Designing a helical minibinder against an HNH endonuclease

This site on an HNH endonuclease poses a problem of mixed chemistry. It is mostly loop, with tyrosines, a proline and a leucine lying among several arginines and a glutamate. A binder has to cover the hydrophobic groups while finding suitable neighbors for charges of both signs.

Target sequence: MNATDDGLEPLGEAPEVPAATVQLAERQTAGITAVRVLHRPTRYEYRGAPQYDCCHACSLMAAPRYVGYPCPTIRAIDEAGA

Starting binder, 93 residues: DIIIIIIKIIFRRRQMRLLRRLDRLYDQLRRLEREAAAAAGNPPAGIEAVYRTPEYKRIGRRFFNLLYYYNRHLRRDRRIIRRLERRARRRRQ

Backbone model:
Amino acid sequence: MNATDDGLEPLGEAPEVPAATVQLAERQTAGITAVRVLHRPTRYEYRGAPQYDCCHACSLMAAPRYVGYPCPTIRAIDEAGA
Amino acid sequence: DIIIIIIKIIFRRRQMRLLRRLDRLYDQLRRLEREAAAAAGNPPAGIEAVYRTPEYKRIGRRFFNLLYYYNRHLRRDRRIIRRLERRARRRRQ
């Protein structure tokens, strides 16, 4: 709250999201973005490689098996925002 | 254009070096599978077990890291060549 008078009361007690809360949200968004970059679609060209997009991060962990894109990690993120 | 041909040759030589390294890693993975199959009373089960060994996983990770690196260079090289060829065509017009 604030006493808004004379128009000199700009943003006194205006409710605003605390800075710590904004910073946390920004860190979480950066984290999700980093995960999407890590699990980005990749088309492999090599004998025996699939002719569809794969997730390199998941394929590396499951090596030598290819994991298709969207991978389970990306599907989980997408479903949370669906 | 002779400059474009030279660049293609340079790119192809590096691509072939990387591909030979990929082939060696691929062959190592297949060798481990064959050895596991030959040692097992149930060859498909032997092969499934080798997938879980640390040696197989290490070689597999090396293979996929190199494969990703190879594919990035292949795509970059293609983009460069296409751009050079477009420029050469425009100079003729």

All structures and verdicts on binding here come from computation, and none is measured. At the start, the binder's first helix lies against the target's Y46 and R47, its second reaches the target's R65, and its third covers most of the remaining site. Each step mutates the best design so far, and mutated positions always belong to the binder.

Step 1 is N71->S/L74->R, in the third helix. N71 packs against the target's Y44 and E45 and hydrogen-bonds to the E45 backbone, while L74 rests on E45. By the model, the pair is more likely to bind, so both mutations are kept. Serine preserves the asparagine's contacts, and arginine adds a salt bridge to E45. Giving that carboxylate a positive neighbor plausibly helps, though the two effects cannot be separated.

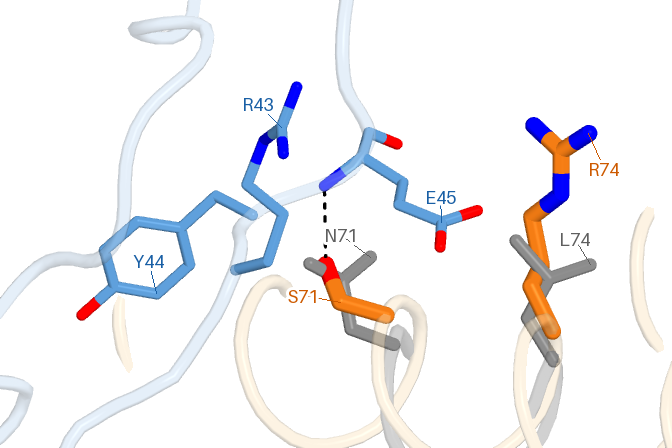
N71->S/L74->R beside the target's R43, Y44 and E45, with old side chains gray, new ones orange and target residues blue. In every panel, a dashed line is a polar contact in that particular model; only those that persist from model to model count as bonds in the text.

Step 2, E48->Q/Y70->I, changes residues that only graze the target's R65 and E45, respectively. The variant is far less likely to bind, and the model cannot place it confidently. Losing a negative charge near R65 may matter, but such faint contacts hardly explain the result.

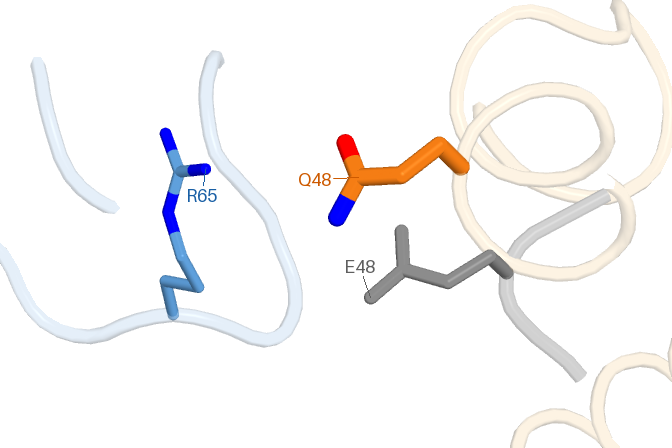
E48->Q near the target's R65.

Step 3 tries R78->Y, where the arginine forms a salt bridge with the target's E45. The predicted chance of binding falls sharply, and no reliable pose emerges. Tyrosine can hydrogen-bond but has no positive charge, which suggests the ion pair is important.

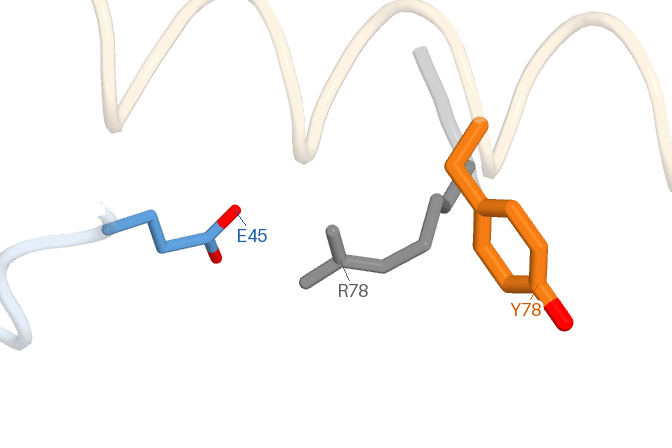
R78->Y near the target's E45.

Step 4 is Y68->E. This tyrosine hydrogen-bonds to the target's R40 and lies against its T42 and H56. The model finds the mutant more likely to bind, and E68 is carried forward. Glutamate keeps the packing and turns the R40 contact into a salt bridge, so charge pairing seems worth more here than a ring.

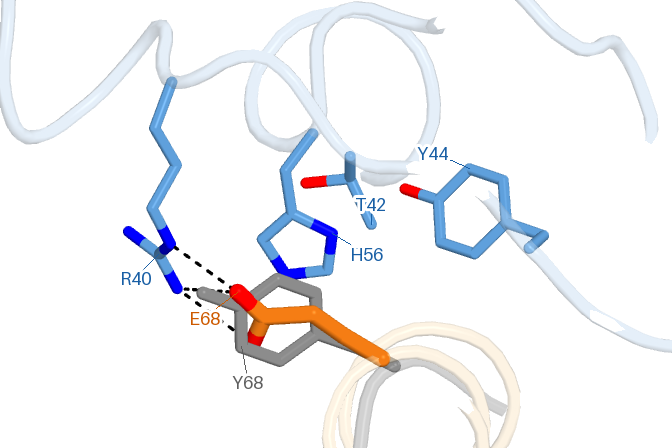
Y68->E with the target's R40, T42, Y44 and H56.

Step 5 combines L22->V/R61->Q/S71->I/R75->F. On the target, L22 touches Y46, R61 touches L60, S71 sits on Y44 and E45, and R75 binds both the R43 backbone and the E45 carboxylate. Binding becomes much less likely in the model, with no trustworthy pose. Hydrophobic side chains at 71 and 75 cannot supply polar bonds, but any of the four mutations could be responsible.

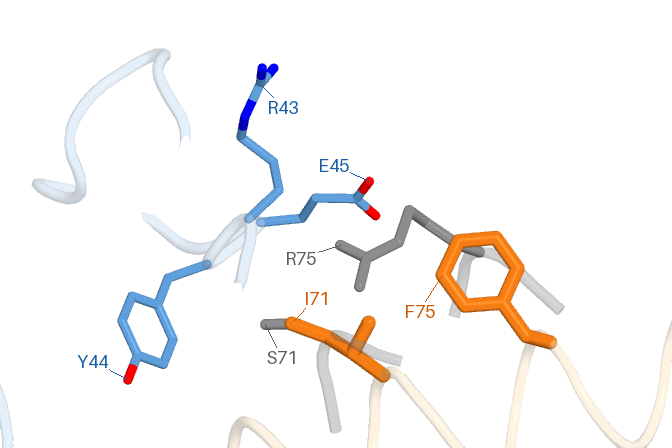
S71->I and R75->F beside the target's R43, Y44 and E45.

Step 6 makes Y26->R/E33->K/E68->T/R75->E. Y26 packs on the target's Y46 and R47, E33 brushes its P64, and E68 and R75 pair with its R40 and E45. This design is also far less likely to bind, and its modelled placement is uncertain. Removing the charged partners of R40 and E45 together is a plausible cause.

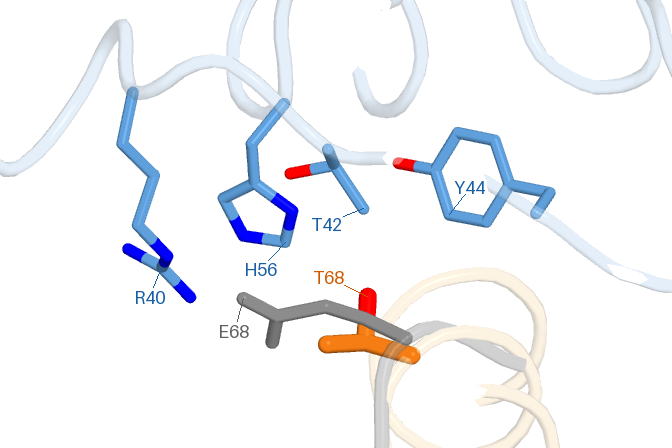
E68->T with the target's R40, T42, Y44 and H56.

Step 7, L19->E, replaces a first-helix leucine that packs on the target's Y46. The model rates it less likely to bind, so leucine stays. The glutamate makes no lasting contact, and the binder's Y26 also comes away from the target's Y46 and R47. Thinner cover over that ring may be the cost.

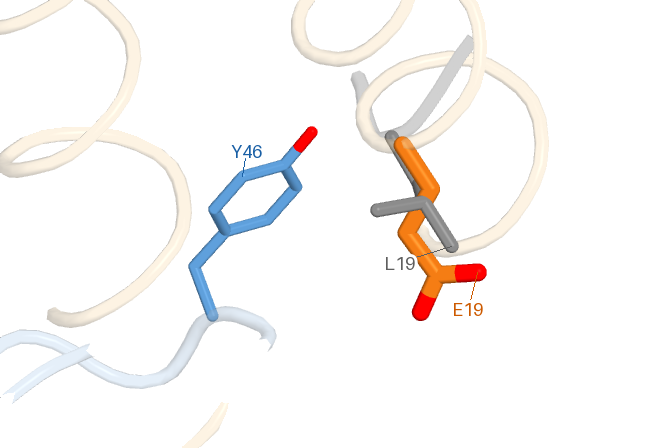
L19->E near the target's Y46.

Step 8 is S71->A, at the serine that packs on the target's Y44 and E45 and hydrogen-bonds to the E45 backbone. Predicted binding becomes far less likely, with no dependable pose. Alanine is serine without the hydroxyl, so that hydrogen bond probably helps anchor the helix.

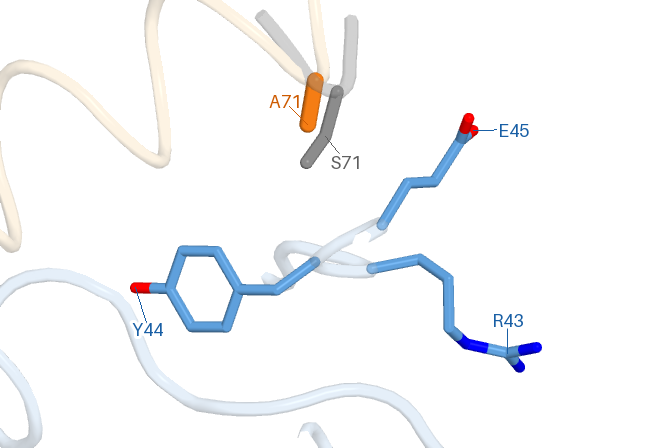
S71->A beside the target's R43, Y44 and E45.

Step 9 pairs Y51->R/S71->N. Y51 lies on the target's P64 and R65, and S71 holds the target's E45 backbone. Together they leave the design much less likely to bind, by the model. R51 still touches P64 but brings positive charge near R65. The restored asparagine packs without the backbone hydrogen bond it made in the starting design. Either change could hurt.

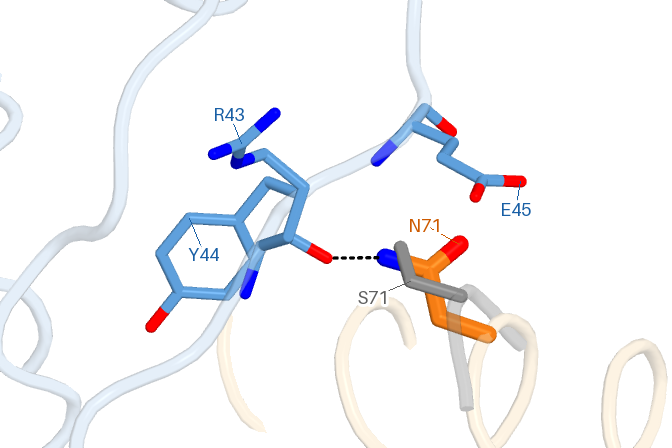
S71->N beside the target's R43, Y44 and E45.

Step 10 tests L22->Y, at another leucine resting on the target's Y46. The model makes binding far less likely and settles on no clear pose. The larger, more polar side chain may not fit the space leucine fills.

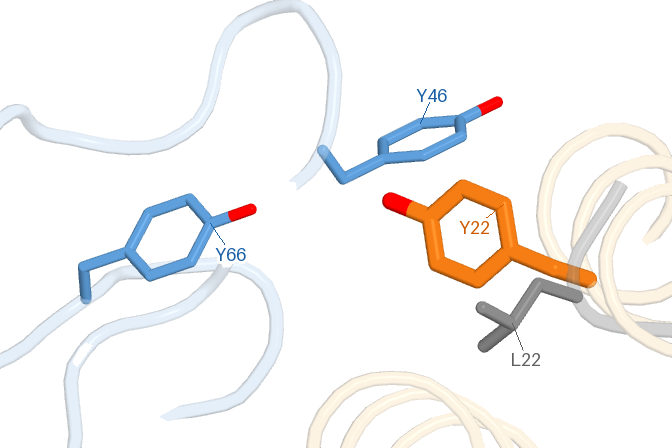
L22->Y near the target's Y46 and Y66.

Step 11 is R61->M/S71->N, altering the arginine on the target's L60 and the serine on its Y44 and E45. The computed likelihood of binding drops steeply, and the pose is unresolved. S71->N is shared with step 9, which casts suspicion on it without clearing the methionine.

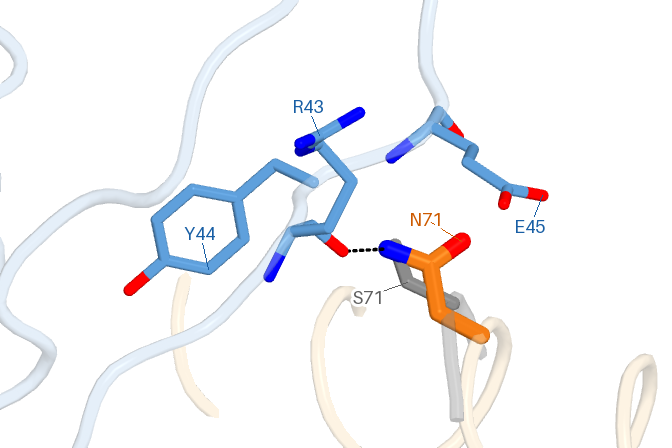
S71->N with the target's R43, Y44 and E45.

Step 12 brings F11->N/Y51->R/H73->Q/R91->A. Only Y51 has steady target contacts, with P64 and R65. This variant is more likely to bind, by the model, and all four mutations are kept. R51 packs on P64 despite the like charge of R65, the other three stay off the interface, and the binder's E68 gains a hydrogen bond to the target's H56. No single mutation can take the credit. Still, R51 is tolerated here, which points further toward S71->N as the trouble in step 9.

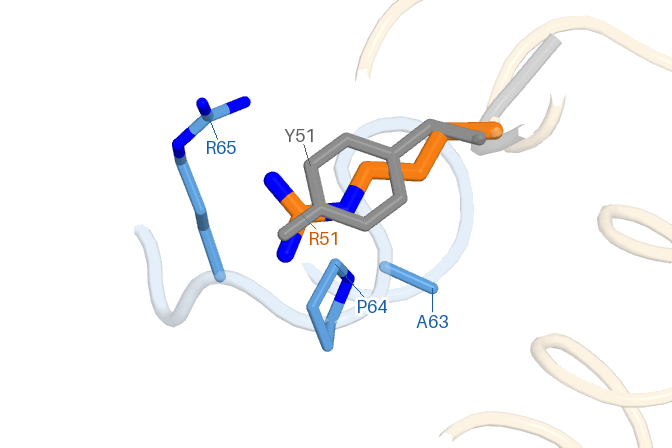
Y51->R with the target's A63, P64 and R65.

Step 13, L32->R, changes a first-helix residue with no regular target contact. The design comes out far less likely to bind, with no convincing modelled pose. Interface contacts do not explain this, though the leucine may support the binder's own fold.

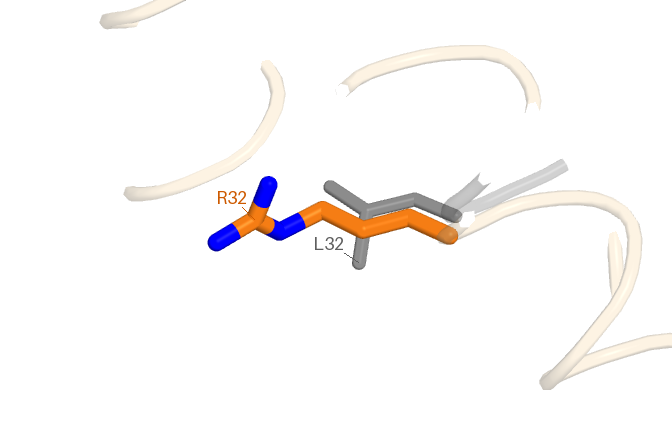
L32->R laid onto the earlier design's pose, with no target residue close enough to draw.

Step 14 is Y26->H, at a tyrosine that now only skims the target's Y46 and R47. The model finds it about as likely to bind, and tyrosine stays. Histidine packs on Y46, so a smaller ring apparently serves as well.

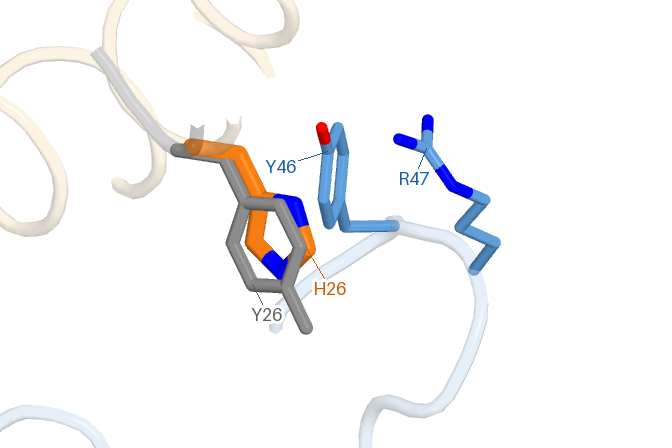
Y26->H near the target's Y46 and R47.

Step 15 tries R75->D. The arginine hydrogen-bonds to the target's R43 backbone and forms a salt bridge with its E45. With this lone mutation, predicted binding is much less likely. Aspartate loses both interactions and hardly reaches E45. A short acid seems a poor substitute for a long, positive hydrogen-bond donor, consistent with steps 5 and 6.

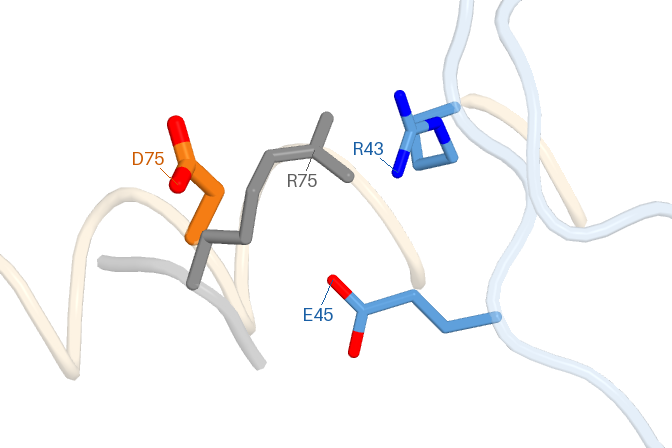
R75->D near the target's R43 and E45.

Step 16 combines R51->I/S71->Y/R74->K/R75->N. R51 touches the target's P64, and the other three gather around its E45. The model judges the result far less likely to bind and offers no firm pose. Lysine keeps the charge at 74, but losing both S71 and R75 probably dismantles the polar network.

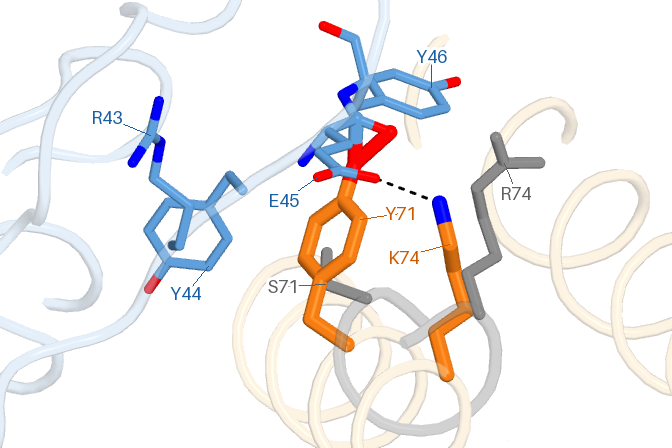
S71->Y and R74->K with the target's R43, Y44, E45 and Y46.

Step 17 is L22->A/E33->V/Y70->F/R75->E. L22 packs on the target's Y46, E33 and Y70 lightly touch its P64 and E45, and R75 bridges its R43 and E45. Binding is far less likely, by the model. A22 still reaches Y46 and F70 packs on E45, but E75 puts negative charge beside that glutamate. Repulsion is a likely contributor, although the binder's E48 also loses a salt bridge to the target's R65.

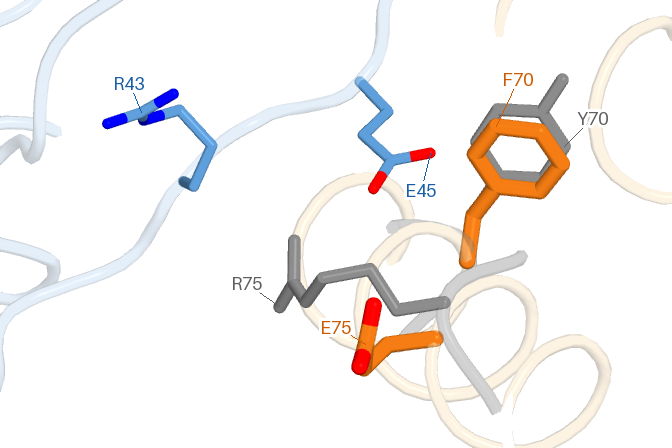
R75->E and Y70->F near the target's R43 and E45.

Step 18 makes Y26->H/E33->L, at residues in marginal contact with the target's Y46, R47 and P64. The predicted chance of binding is essentially unchanged, and neither mutation is adopted. H26 again packs on Y46. The binder's R51 and Y56 trade packing on P64 for hydrogen bonds to the nearby target backbone, and its E48 lets go of the target's R65, so this edge seems to allow alternative arrangements.

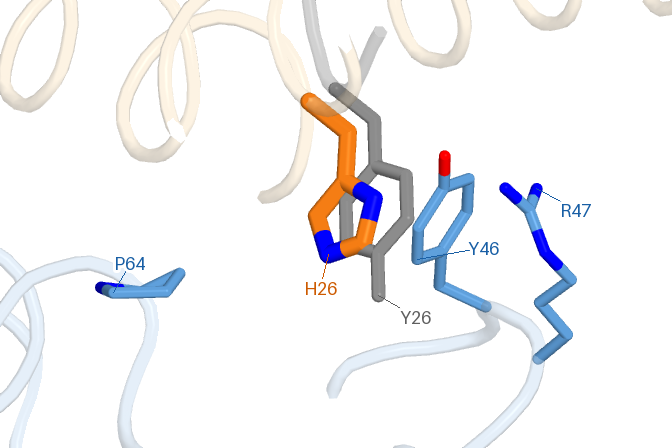
Y26->H with the target's Y46, R47 and P64.

Step 19 returns to L19->E, with the leucine still on the target's Y46. This time the variant is about equally likely to bind in the model, and leucine is retained. E19 only grazes the target's Y46 and R47. The penalty in step 7 seems to depend on the surrounding design, perhaps because Y26 then had more contact to lose.

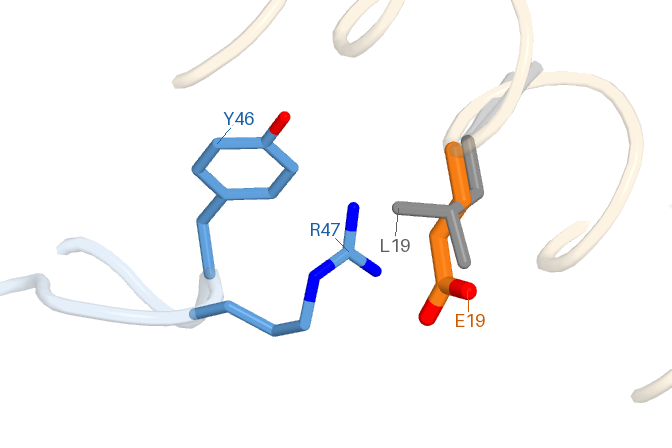
L19->E near the target's Y46 and R47.

The overall best is the design from step 12, carrying F11->N/Y51->R/Y68->E/N71->S/H73->Q/L74->R/R91->A. By the model, it is far more likely to bind than the starting design, and its interface is confidently predicted.

Final sequence: DIIIIIIKIINRRRQMRLLRRLDRLYDQLRRLEREAAAAAGNPPAGIEAVRRTPEYKRIGRRFFNLLEYYSRQRRRDRRIIRRLERRARRARQ

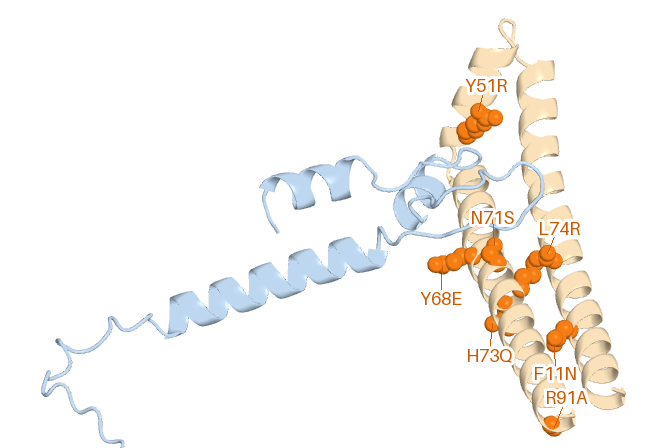
The final complex, with the target pale blue, the binder pale orange and side chains that differ from the start as orange spheres.

For this target, the predictions favor a third helix that matches local charges. Binder arginines at 74, 75 and 78 surround the target's E45, with the strongest evidence for 75 and 78. Position 71 favors a small hydrogen-bonding side chain, serine, against the E45 backbone, and position 68 favors glutamate facing the target's R40 and H56.

Hydrophobic packing completes the modelled interface. The binder's L19, L22, F63 and L67 cover the target's Y46, while its F64 sits among the target's Y44, L60, P64 and Y66, and its D23 pairs with the target's R47. Of these, only 19 and 22 are varied, and 19 appears more forgiving. The predictions argue against an acid at 75, alanine at 71, tyrosine at 22 or 78, and arginine at 32, even though that last position lies off the interface.